The target is the WDR31 protein from Eumetazoa.

Target sequence: MDVVTDICWVPGQQTVAQTGEDKVLKLWDARGLYVSCTFPQKQYIQTSCDVSRDGNYCLTTSNGFGGQGCEATLWDVRAMKAVCEYRGHRETASACAFLPPVLSQPLVATASHDCTVRIWDQNTQDCLCVQTLPVSGPLTALAGFDDASLCCSSFNTGVHLFHLDVTPEQKVNLIRKAQF

Starting minibinder sequence: GRLKILKMPNAIILESDDGRFLLLAVRDKKGNVRYFLYDKKTEESEKLNFEEYMKYFFEIMNE

The two are predicted to dock like this:
């Protein structure tokens, strides 16, 4: 088994999603401690993962560079295959998150070594927001809160806190709240 | 609200049960750790010393 890059519990199940340097997303049965699903291998290392609240989808990110292999991938757990990709990052995508279900449309977030956080429409793959963090260096982690707060860690400039706002016109904004 | 401990390469973040406060420990590139209490309602942060940080840490963990 190659190096594990990320682990995430599947909500409401005894199942763990795992990414690794073998370029593969796997699901584990936590009760029996065996691999229950192996998804198709990507061309680049999968750097992080997240699981939707309903357990039906996984999200992974890739460690490419120069615009190649920098996508996030949405995986259908039941079909055991990729559904779509979110492309736009210019360097390694290092973190991902499904955003809270209370938002008016399903959204996902990604963070990258290109110093940006991107918000994507889960269904259309449109990039709805690009937030650049100047001088931050590579972004290294991303986490969302149930109240649509979003925090992102960076190599040079600490932790950045945002609030995700979706206007009635369906415009998506990240509002800067704090930096630590 | 469930207890949320978020671990990042350079930070540990705790959210209070009501979701109003974030308690942060952030490591800089030199290895120095800075501590903060952030109030989402007032949008203000307070720098903490370690004793104050631990006091809030245990208050949140005992919620």
């Amino acid at each position: 088994m190659d190096v594990v890059t990320d682990i995430c519990w599947v909500p409401g199940q005894q199942t763990v999603a795992q990414t690794g340097e073998d370029k593969v997303l796997k699901l584990w049965d936590a009760r029996g401690l065996y691999v229950s699903c192996t998804f198709p291998q990507k061309q680049y290392i999968q750097t992080s993962c997240d699981v939707s609240r309903d357990g039906n989808y996984c999200l992974t990110t890739s460690n490419g560079f120069g615009g190649q292999g920098c996508e996030a991938t949405l995986w259908d757990v039941r079909a055991m295959k990729a559904v779509c990709e979110y492309r736009g990052h210019r360097e390694t995508a290092s973190a991902c998150a499904f955003l809270p279900p209370v938002l008016s449309q399903p959204l996902v977030a990604t963070a990258s070594h290109d110093c940006t956080v991107r918000i994507w429409d889960q269904n259309t793959q449109d990039c709805l927001c690009v937030q650049t963090l100047p001088v931050s260096g590579p972004l290294t982690a991303l986490a969302g809160f149930d109240d649509a707060s979003l925090c992102c860690s960076s190599f040079n400039t600490g932790v950045h806190l945002f609030h995700l706002d979706v206007t009635p016109e369906q415009k998506v904004n990240l509002i800067r709240k704090a930096q630590f | 609200g469930r207890l949320k401990i978020l671990k990042m390469p350079n930070a540990i973040i705790l959210e209070s049960d009501d979701g109003r406060f974030l308690l942060l420990a952030v490591r800089d590139k030199k290895g120095n750790v800075r501590y903060f209490l952030y109030d989402k309602k007032t949008e203000e942060s307070e720098k903490l010393n370690f004793e104050e940080y631990m006091k809030y840490f245990f208050e949140i963990m005992n919620e």

All structures and binding outcomes here are computed predictions, not measurements.

## Variant 1

Three changes enter the binder together: p.Met8Leu, p.Lys40His and p.Ser45Phe. Met8, on the first strand, lies against target Ala141, Leu142, Cys151 and Ser153. The loop residue Lys40 forms a salt bridge with target Asp147, and Ser45 grazes target Phe180.

Predicted binding moves sharply downward, so the starting design remains the running best. The variant cannot be placed reliably on the target. Poorer packing at position 8 or loss of the salt bridge could contribute, but the changes cannot be separated.

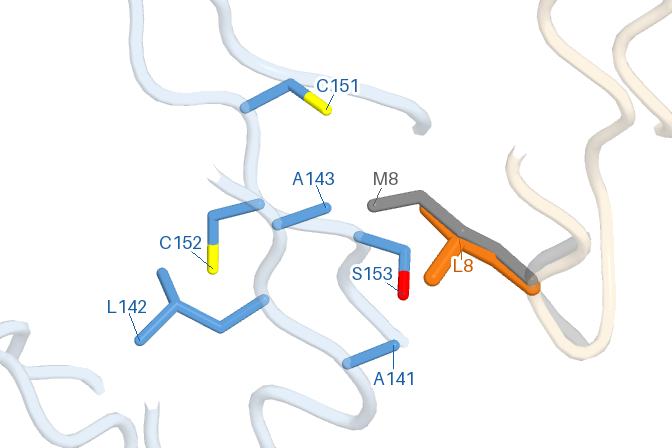
The p.Met8Leu change overlaid on the earlier pose, with the old side chain gray, the new one orange, and target Ala141 to Ala143 and Cys151 to Ser153 blue. Throughout, dashed lines are the polar contacts of just the one model drawn; the description keeps to bonds found in a majority of the models.

## Variant 2

The change p.Leu24Lys replaces a leucine on the binder's third strand that rests against target Phe180.

The predicted outcome is a strongly destabilized complex, and the change is dropped. No dependable binding arrangement emerges, probably because a charged group is costly to bury in this hydrophobic patch.

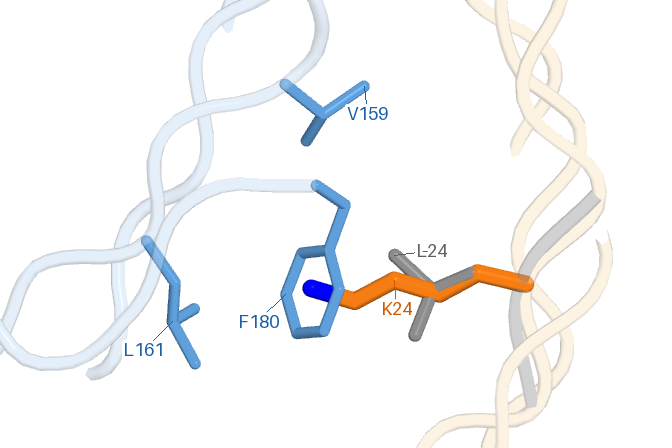
The p.Leu24Lys change overlaid on the earlier pose, beside target Val159, Leu161 and Phe180.

## Variant 3

With p.Met8Phe, an aromatic ring replaces the binder methionine that touches target Ala141, Leu142, Cys151 and Ser153.

As modeled, this appears to enhance binding greatly, and the variant becomes the running best. Phe8 keeps those contacts and also reaches target Ala143. The small target side chains here probably leave room that a broad, rigid ring fills better than flexible methionine.

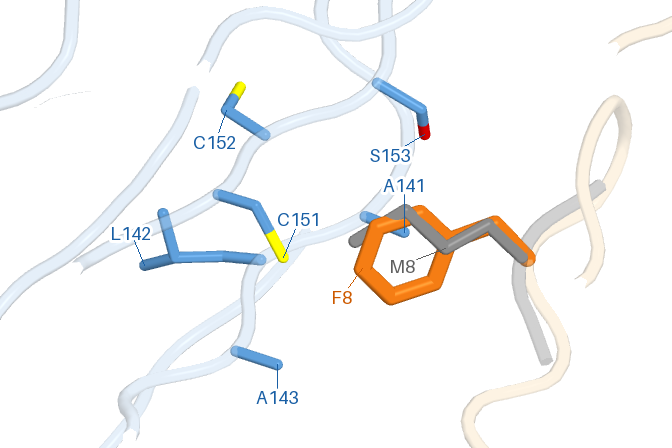
The p.Met8Phe change among target Ala141 to Ala143 and Cys151 to Ser153.

## Variant 4

The change p.Leu6Val shortens a first-strand binder residue that sits against target Ala143 and Phe145.

Once it is made, the binder is expected to grip about as tightly as the running best, which keeps Leu6. Val6 holds the same partners, while binder Lys4 gains contacts with target Gly144 and Phe145, and binder Ile13 with target Cys151. Either aliphatic side chain seems adequate, and added contacts do not necessarily mean a better design.

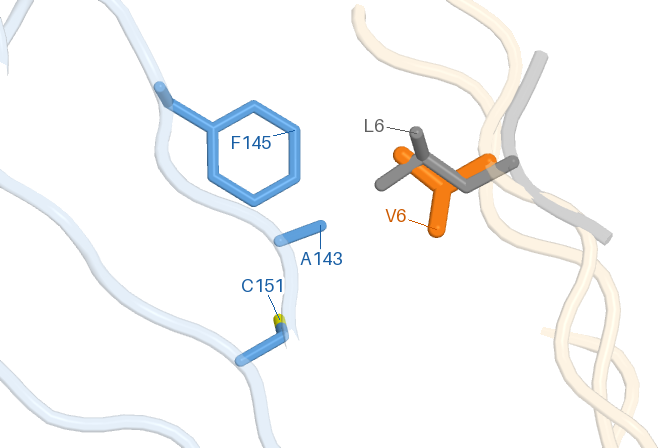
The p.Leu6Val change beside target Ala143, Phe145 and Cys151.

## Variant 5

This variant combines p.Asp17Ala in a loop, p.Arg27Met on the third strand and p.Phe58Glu in the helix. None of these binder residues touches the target consistently.

The expectation is that the changes strengthen binding, and all three join Phe8 in the running best. The new residues make no lasting target contact either, so the contacts do not explain the gain, and no single change can be credited.

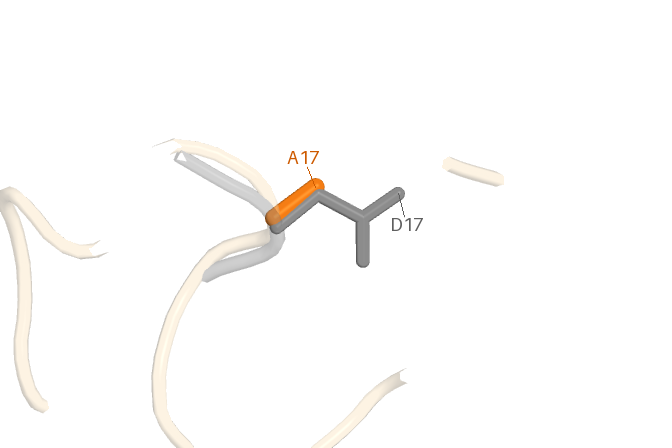
The p.Asp17Ala change, with no target residue near enough to be drawn.

## Variant 6

The changes are p.Phe8Tyr, p.Leu24Ile and p.Arg34Lys. Binder Phe8 occupies the patch around target Ala141 and Cys151. Leu24 touches target Phe180, whose backbone forms a hydrogen bond with Arg34 on the binder's fourth strand.

The direction of predicted binding is steeply downward, and the running best stands. Tyr8 leaves the patch for target Thr140, making a backbone hydrogen bond there. Ile24 still meets target Phe180, but Lys34 has no stable partner. Binder Leu6 shifts from target Ala143 and Phe145 to Ala141 and Ser153. This suggests that the first strand slips, perhaps because the tyrosine hydroxyl fits poorly, although that change is not isolated.

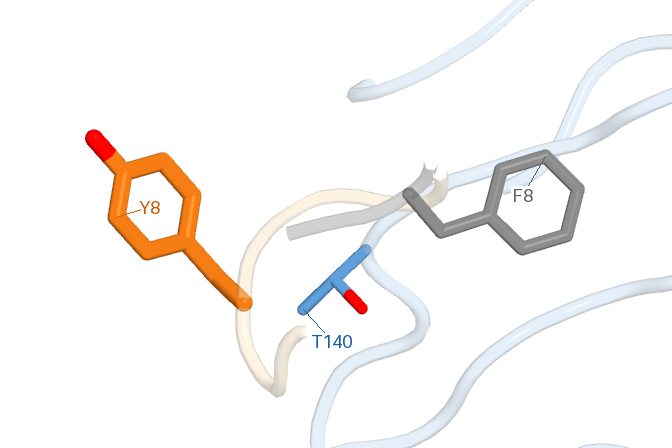
The p.Phe8Tyr change near target Thr140, with the old binder overlaid on the new pose.

## Variant 7

On its own, p.Arg34Val removes the binder arginine that hydrogen bonds to the backbone of target Phe180.

The computed outcome is a complex of essentially unchanged stability, and Arg34 stays. Val34 makes no persistent target contact, so the hydrogen bond seems dispensable, perhaps because water can replace it.

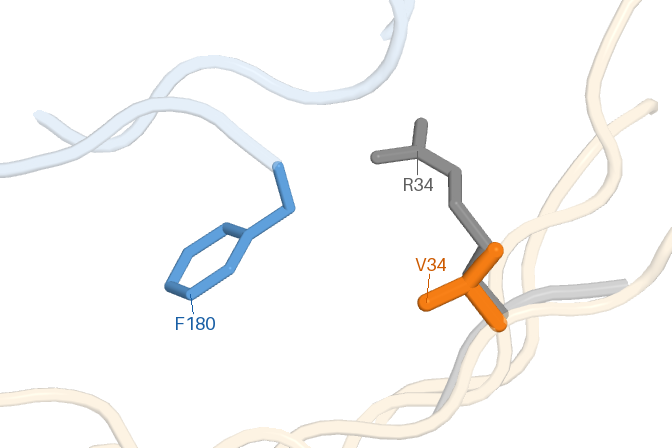
The p.Arg34Val change beside target Phe180.

## Variant 8

The change p.Lys4His falls on the binder's first strand, where Lys4 hydrogen bonds to the backbone of target Gly144 and lies along target Phe145.

In the model, it appears to impair binding and is not kept. His4 retains the Phe145 contact but loses the hydrogen bond. Binder Leu6 moves from target Phe145 toward Ala141 and Ser153, and binder Phe8 loses target Ala141 and Leu142. A new salt bridge from binder Arg2 to target Asp146 evidently does not compensate. Lysine may help hold the strand where Phe8 fits best.

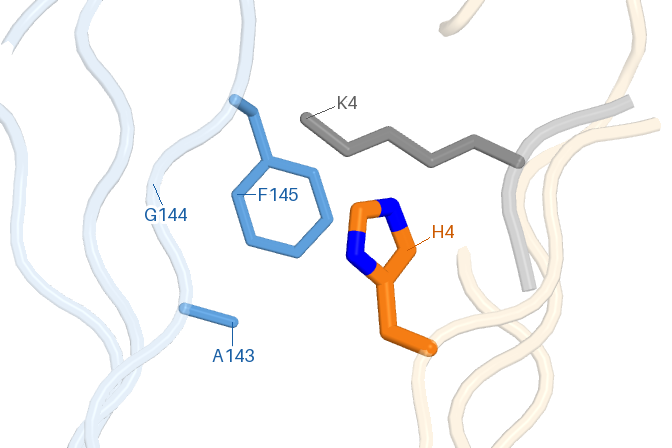
The p.Lys4His change near target Ala143, Gly144 and Phe145, with the old binder overlaid on the new pose.

## Variant 9

Here p.Phe8Tyr comes with p.Pro9Ala and p.Arg34Ser. Binder Phe8 covers the patch around target Ala141, the loop residue Pro9 brushes target Thr140, Ala141 and Ser153, and Arg34 bonds to target Phe180.

In summary, predicted binding goes down, and none of the changes is retained. Tyr8 again rests on target Thr140, while Ala9 and Ser34 have no consistent contacts. Binder Leu6 again leaves target Phe145 and gains Ala141 and Ser153. The resemblance to variant 6 points toward tyrosine as the cause, without proving it.

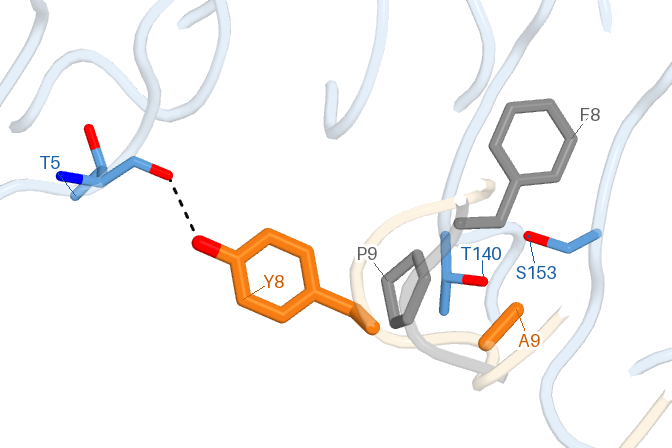
The p.Phe8Tyr and p.Pro9Ala changes near target Thr5, Thr140 and Ser153, with the old binder overlaid on the new pose.

## Variant 10

This variant carries p.Pro9Ala, p.Ala11Leu and p.Lys40Asn. Binder Pro9 skims the area around target Thr140, Ala11 on the second strand just reaches target Val159, and Lys40 pairs with target Asp147.

Together the changes are predicted to destabilize the complex severely, and they are discarded. The model finds no convincing placement. Neutral asparagine cannot form the salt bridge, and leucine may crowd position 11, but their separate effects are unknown.

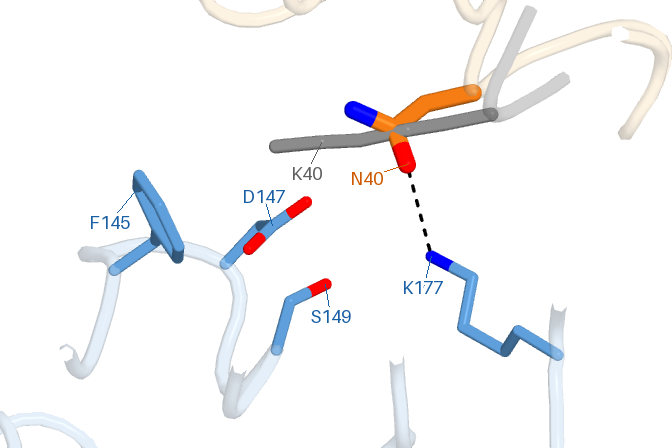
The p.Lys40Asn change near target Phe145, Asp147, Ser149 and Lys177.

## Variant 11

The single change p.Phe8Ile replaces the binder ring that contacts target Ala141, Leu142, Ala143, Cys151 and Ser153.

When modeled, it appears to impair binding greatly, so Phe8 remains. Ile8 loses the whole patch and makes only a backbone hydrogen bond to target Thr140. Binder Leu6 exchanges target Phe145 for Ala141, Ser153 and Val159. Hydrophobicity alone seems insufficient: short, beta-branched isoleucine probably cannot reach where phenylalanine and methionine do.

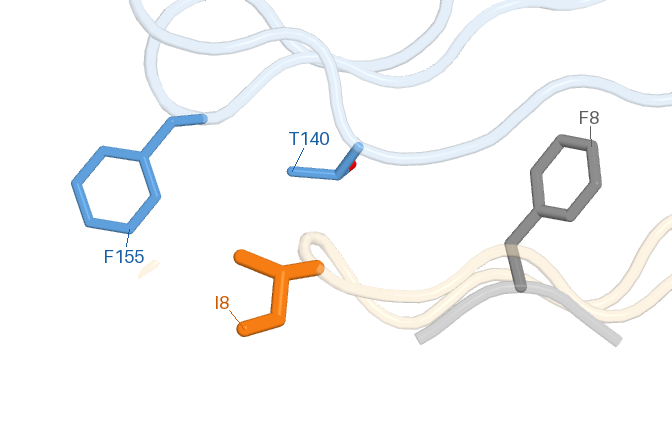
The p.Phe8Ile change near target Thr140 and Phe155, with the old binder overlaid on the new pose.

## Variant 12

The change p.Leu22Trp enlarges a third-strand binder residue that nestles against target Phe145 and Leu161.

With tryptophan in place, the binder is predicted to grip more loosely than the running best, which keeps Leu22. Trp22 retains both partners and adds target Cys151, but binder Glu15 loses its contact with target Phe145. Glu15 also moves away from the like charge of target Asp147, which should help, so the contacts give a mixed picture. The bulky ring may disturb neighboring packing.

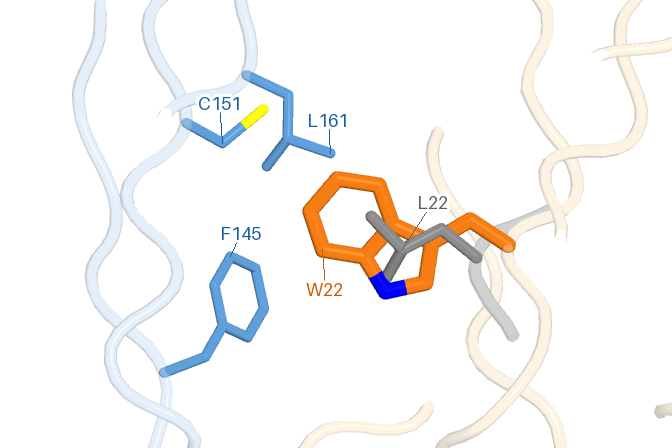
The p.Leu22Trp change beside target Phe145, Cys151 and Leu161.

## Variant 13

The changes are p.Ala11Leu, p.Phe36Ala and p.Glu43Lys. Binder Ala11 lightly contacts target Val159, Phe36 on the fourth strand leans on target Phe180, and Glu43 on the fifth forms a salt bridge with target Lys177.

The likely result, by prediction, is much weaker binding, and the running best is unchanged. No reliable complex is obtained. Removing an aromatic contact and placing a positive charge near target Lys177 are both plausible causes, and Leu11 may also contribute.

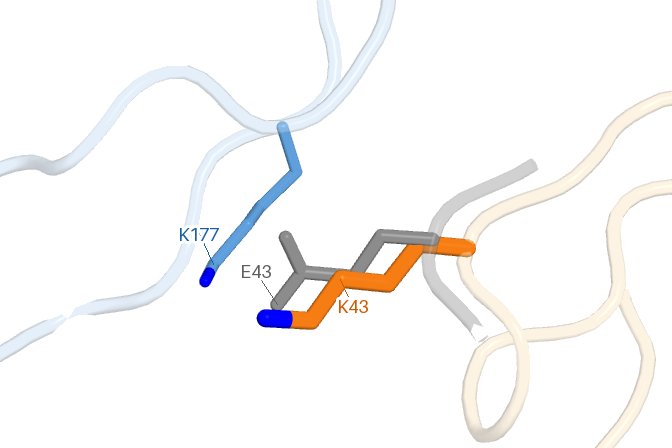
The p.Glu43Lys change beside target Lys177.

## Variant 14

This variant joins p.Leu6Tyr, p.Phe8Met and p.Arg34Phe. Binder Leu6 touches target Ala143 and Phe145, Phe8 fills the adjacent patch, and Arg34 bonds to the backbone of target Phe180.

Computed binding heads downward, and the changes are set aside. Tyr6 and Met8 keep their predecessors' partners, while Phe34 has no regular contact. Binder Ile13 and Lys40 gain packing against target Cys151 and Asp147, respectively. The contacts do not readily explain the decline, although variant 3 suggests that returning to methionine carries a cost.

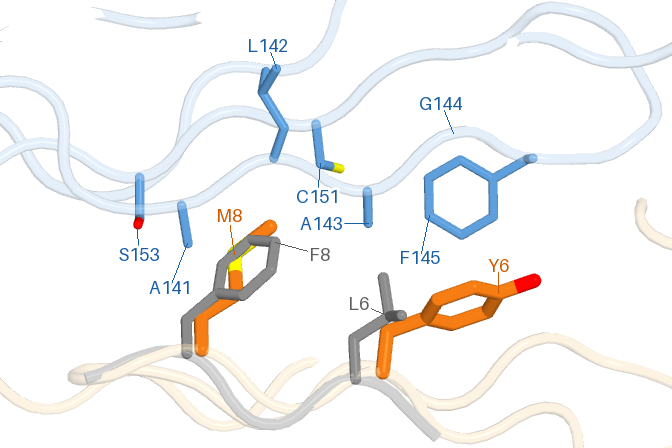
The p.Phe8Met and p.Leu6Tyr changes against target Ala141 to Phe145, Cys151 and Ser153.

## Variant 15

The changes are p.Leu24Asn, p.Tyr38Met and p.Glu43Arg. Binder Leu24 meets target Phe180, Tyr38 on the fourth strand spans target Leu161, Ala178 and Phe180, and Glu43 pairs with target Lys177.

The modeled outcome is a far less stable complex, and nothing is carried forward. The binder's position is too uncertain to assign contacts. A polar group in a hydrophobic patch, a lost ring and a reversed charge could each be responsible.

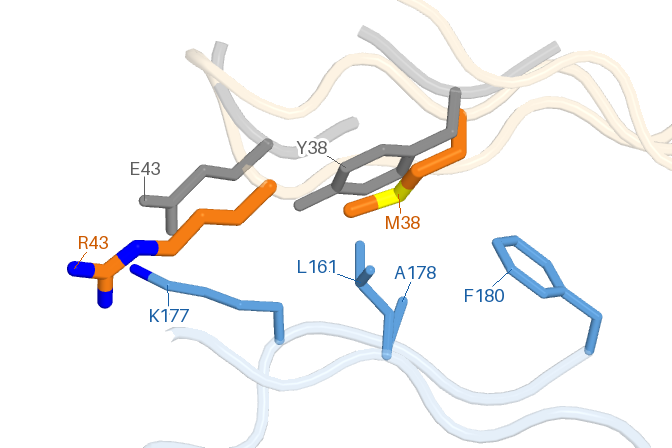
The p.Tyr38Met and p.Glu43Arg changes near target Leu161, Lys177, Ala178 and Phe180.

## What the predictions favor

The best design overall is variant 5, which carries p.Met8Phe, p.Asp17Ala, p.Arg27Met and p.Phe58Glu and is predicted to bind far better than the starting design.

Final sequence: GRLKILKFPNAIILESADGRFLLLAVMDKKGNVRYFLYDKKTEESEKLNFEEYMKYFEEIMNE

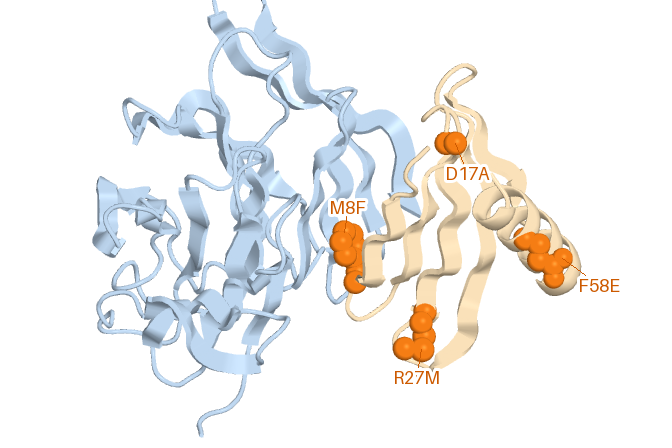
The whole final complex, with the target pale blue, the binder pale orange and the side chains that differ from the start as orange spheres.

The predictions favor a binder sheet that presents a hydrophobic face to the target's strands. The clearest preference is phenylalanine at binder position 8, against target Ala141 to Ala143, Cys151 and Ser153. Methionine serves less well, isoleucine fares poorly, and tyrosine appears only in poorer combinations. Nearby on the binder, position 6 accepts leucine or valine, position 4 prefers lysine to histidine, and position 22 prefers leucine to tryptophan.

Around target Phe180, the favored design keeps binder Leu24, Phe36 and Tyr38, whereas Arg34 is replaceable. It also pairs binder Lys40 with target Asp147 and binder Glu43 with target Lys177. Support for positions 36, 38, 40 and 43 comes only from combined changes, as does that for Ala17, Met27 and Glu58 outside the interface. The predictions thus argue against a lysine at position 24 and, more tentatively, against removing the aromatic rings around target Phe180 or breaking the flanking salt bridges.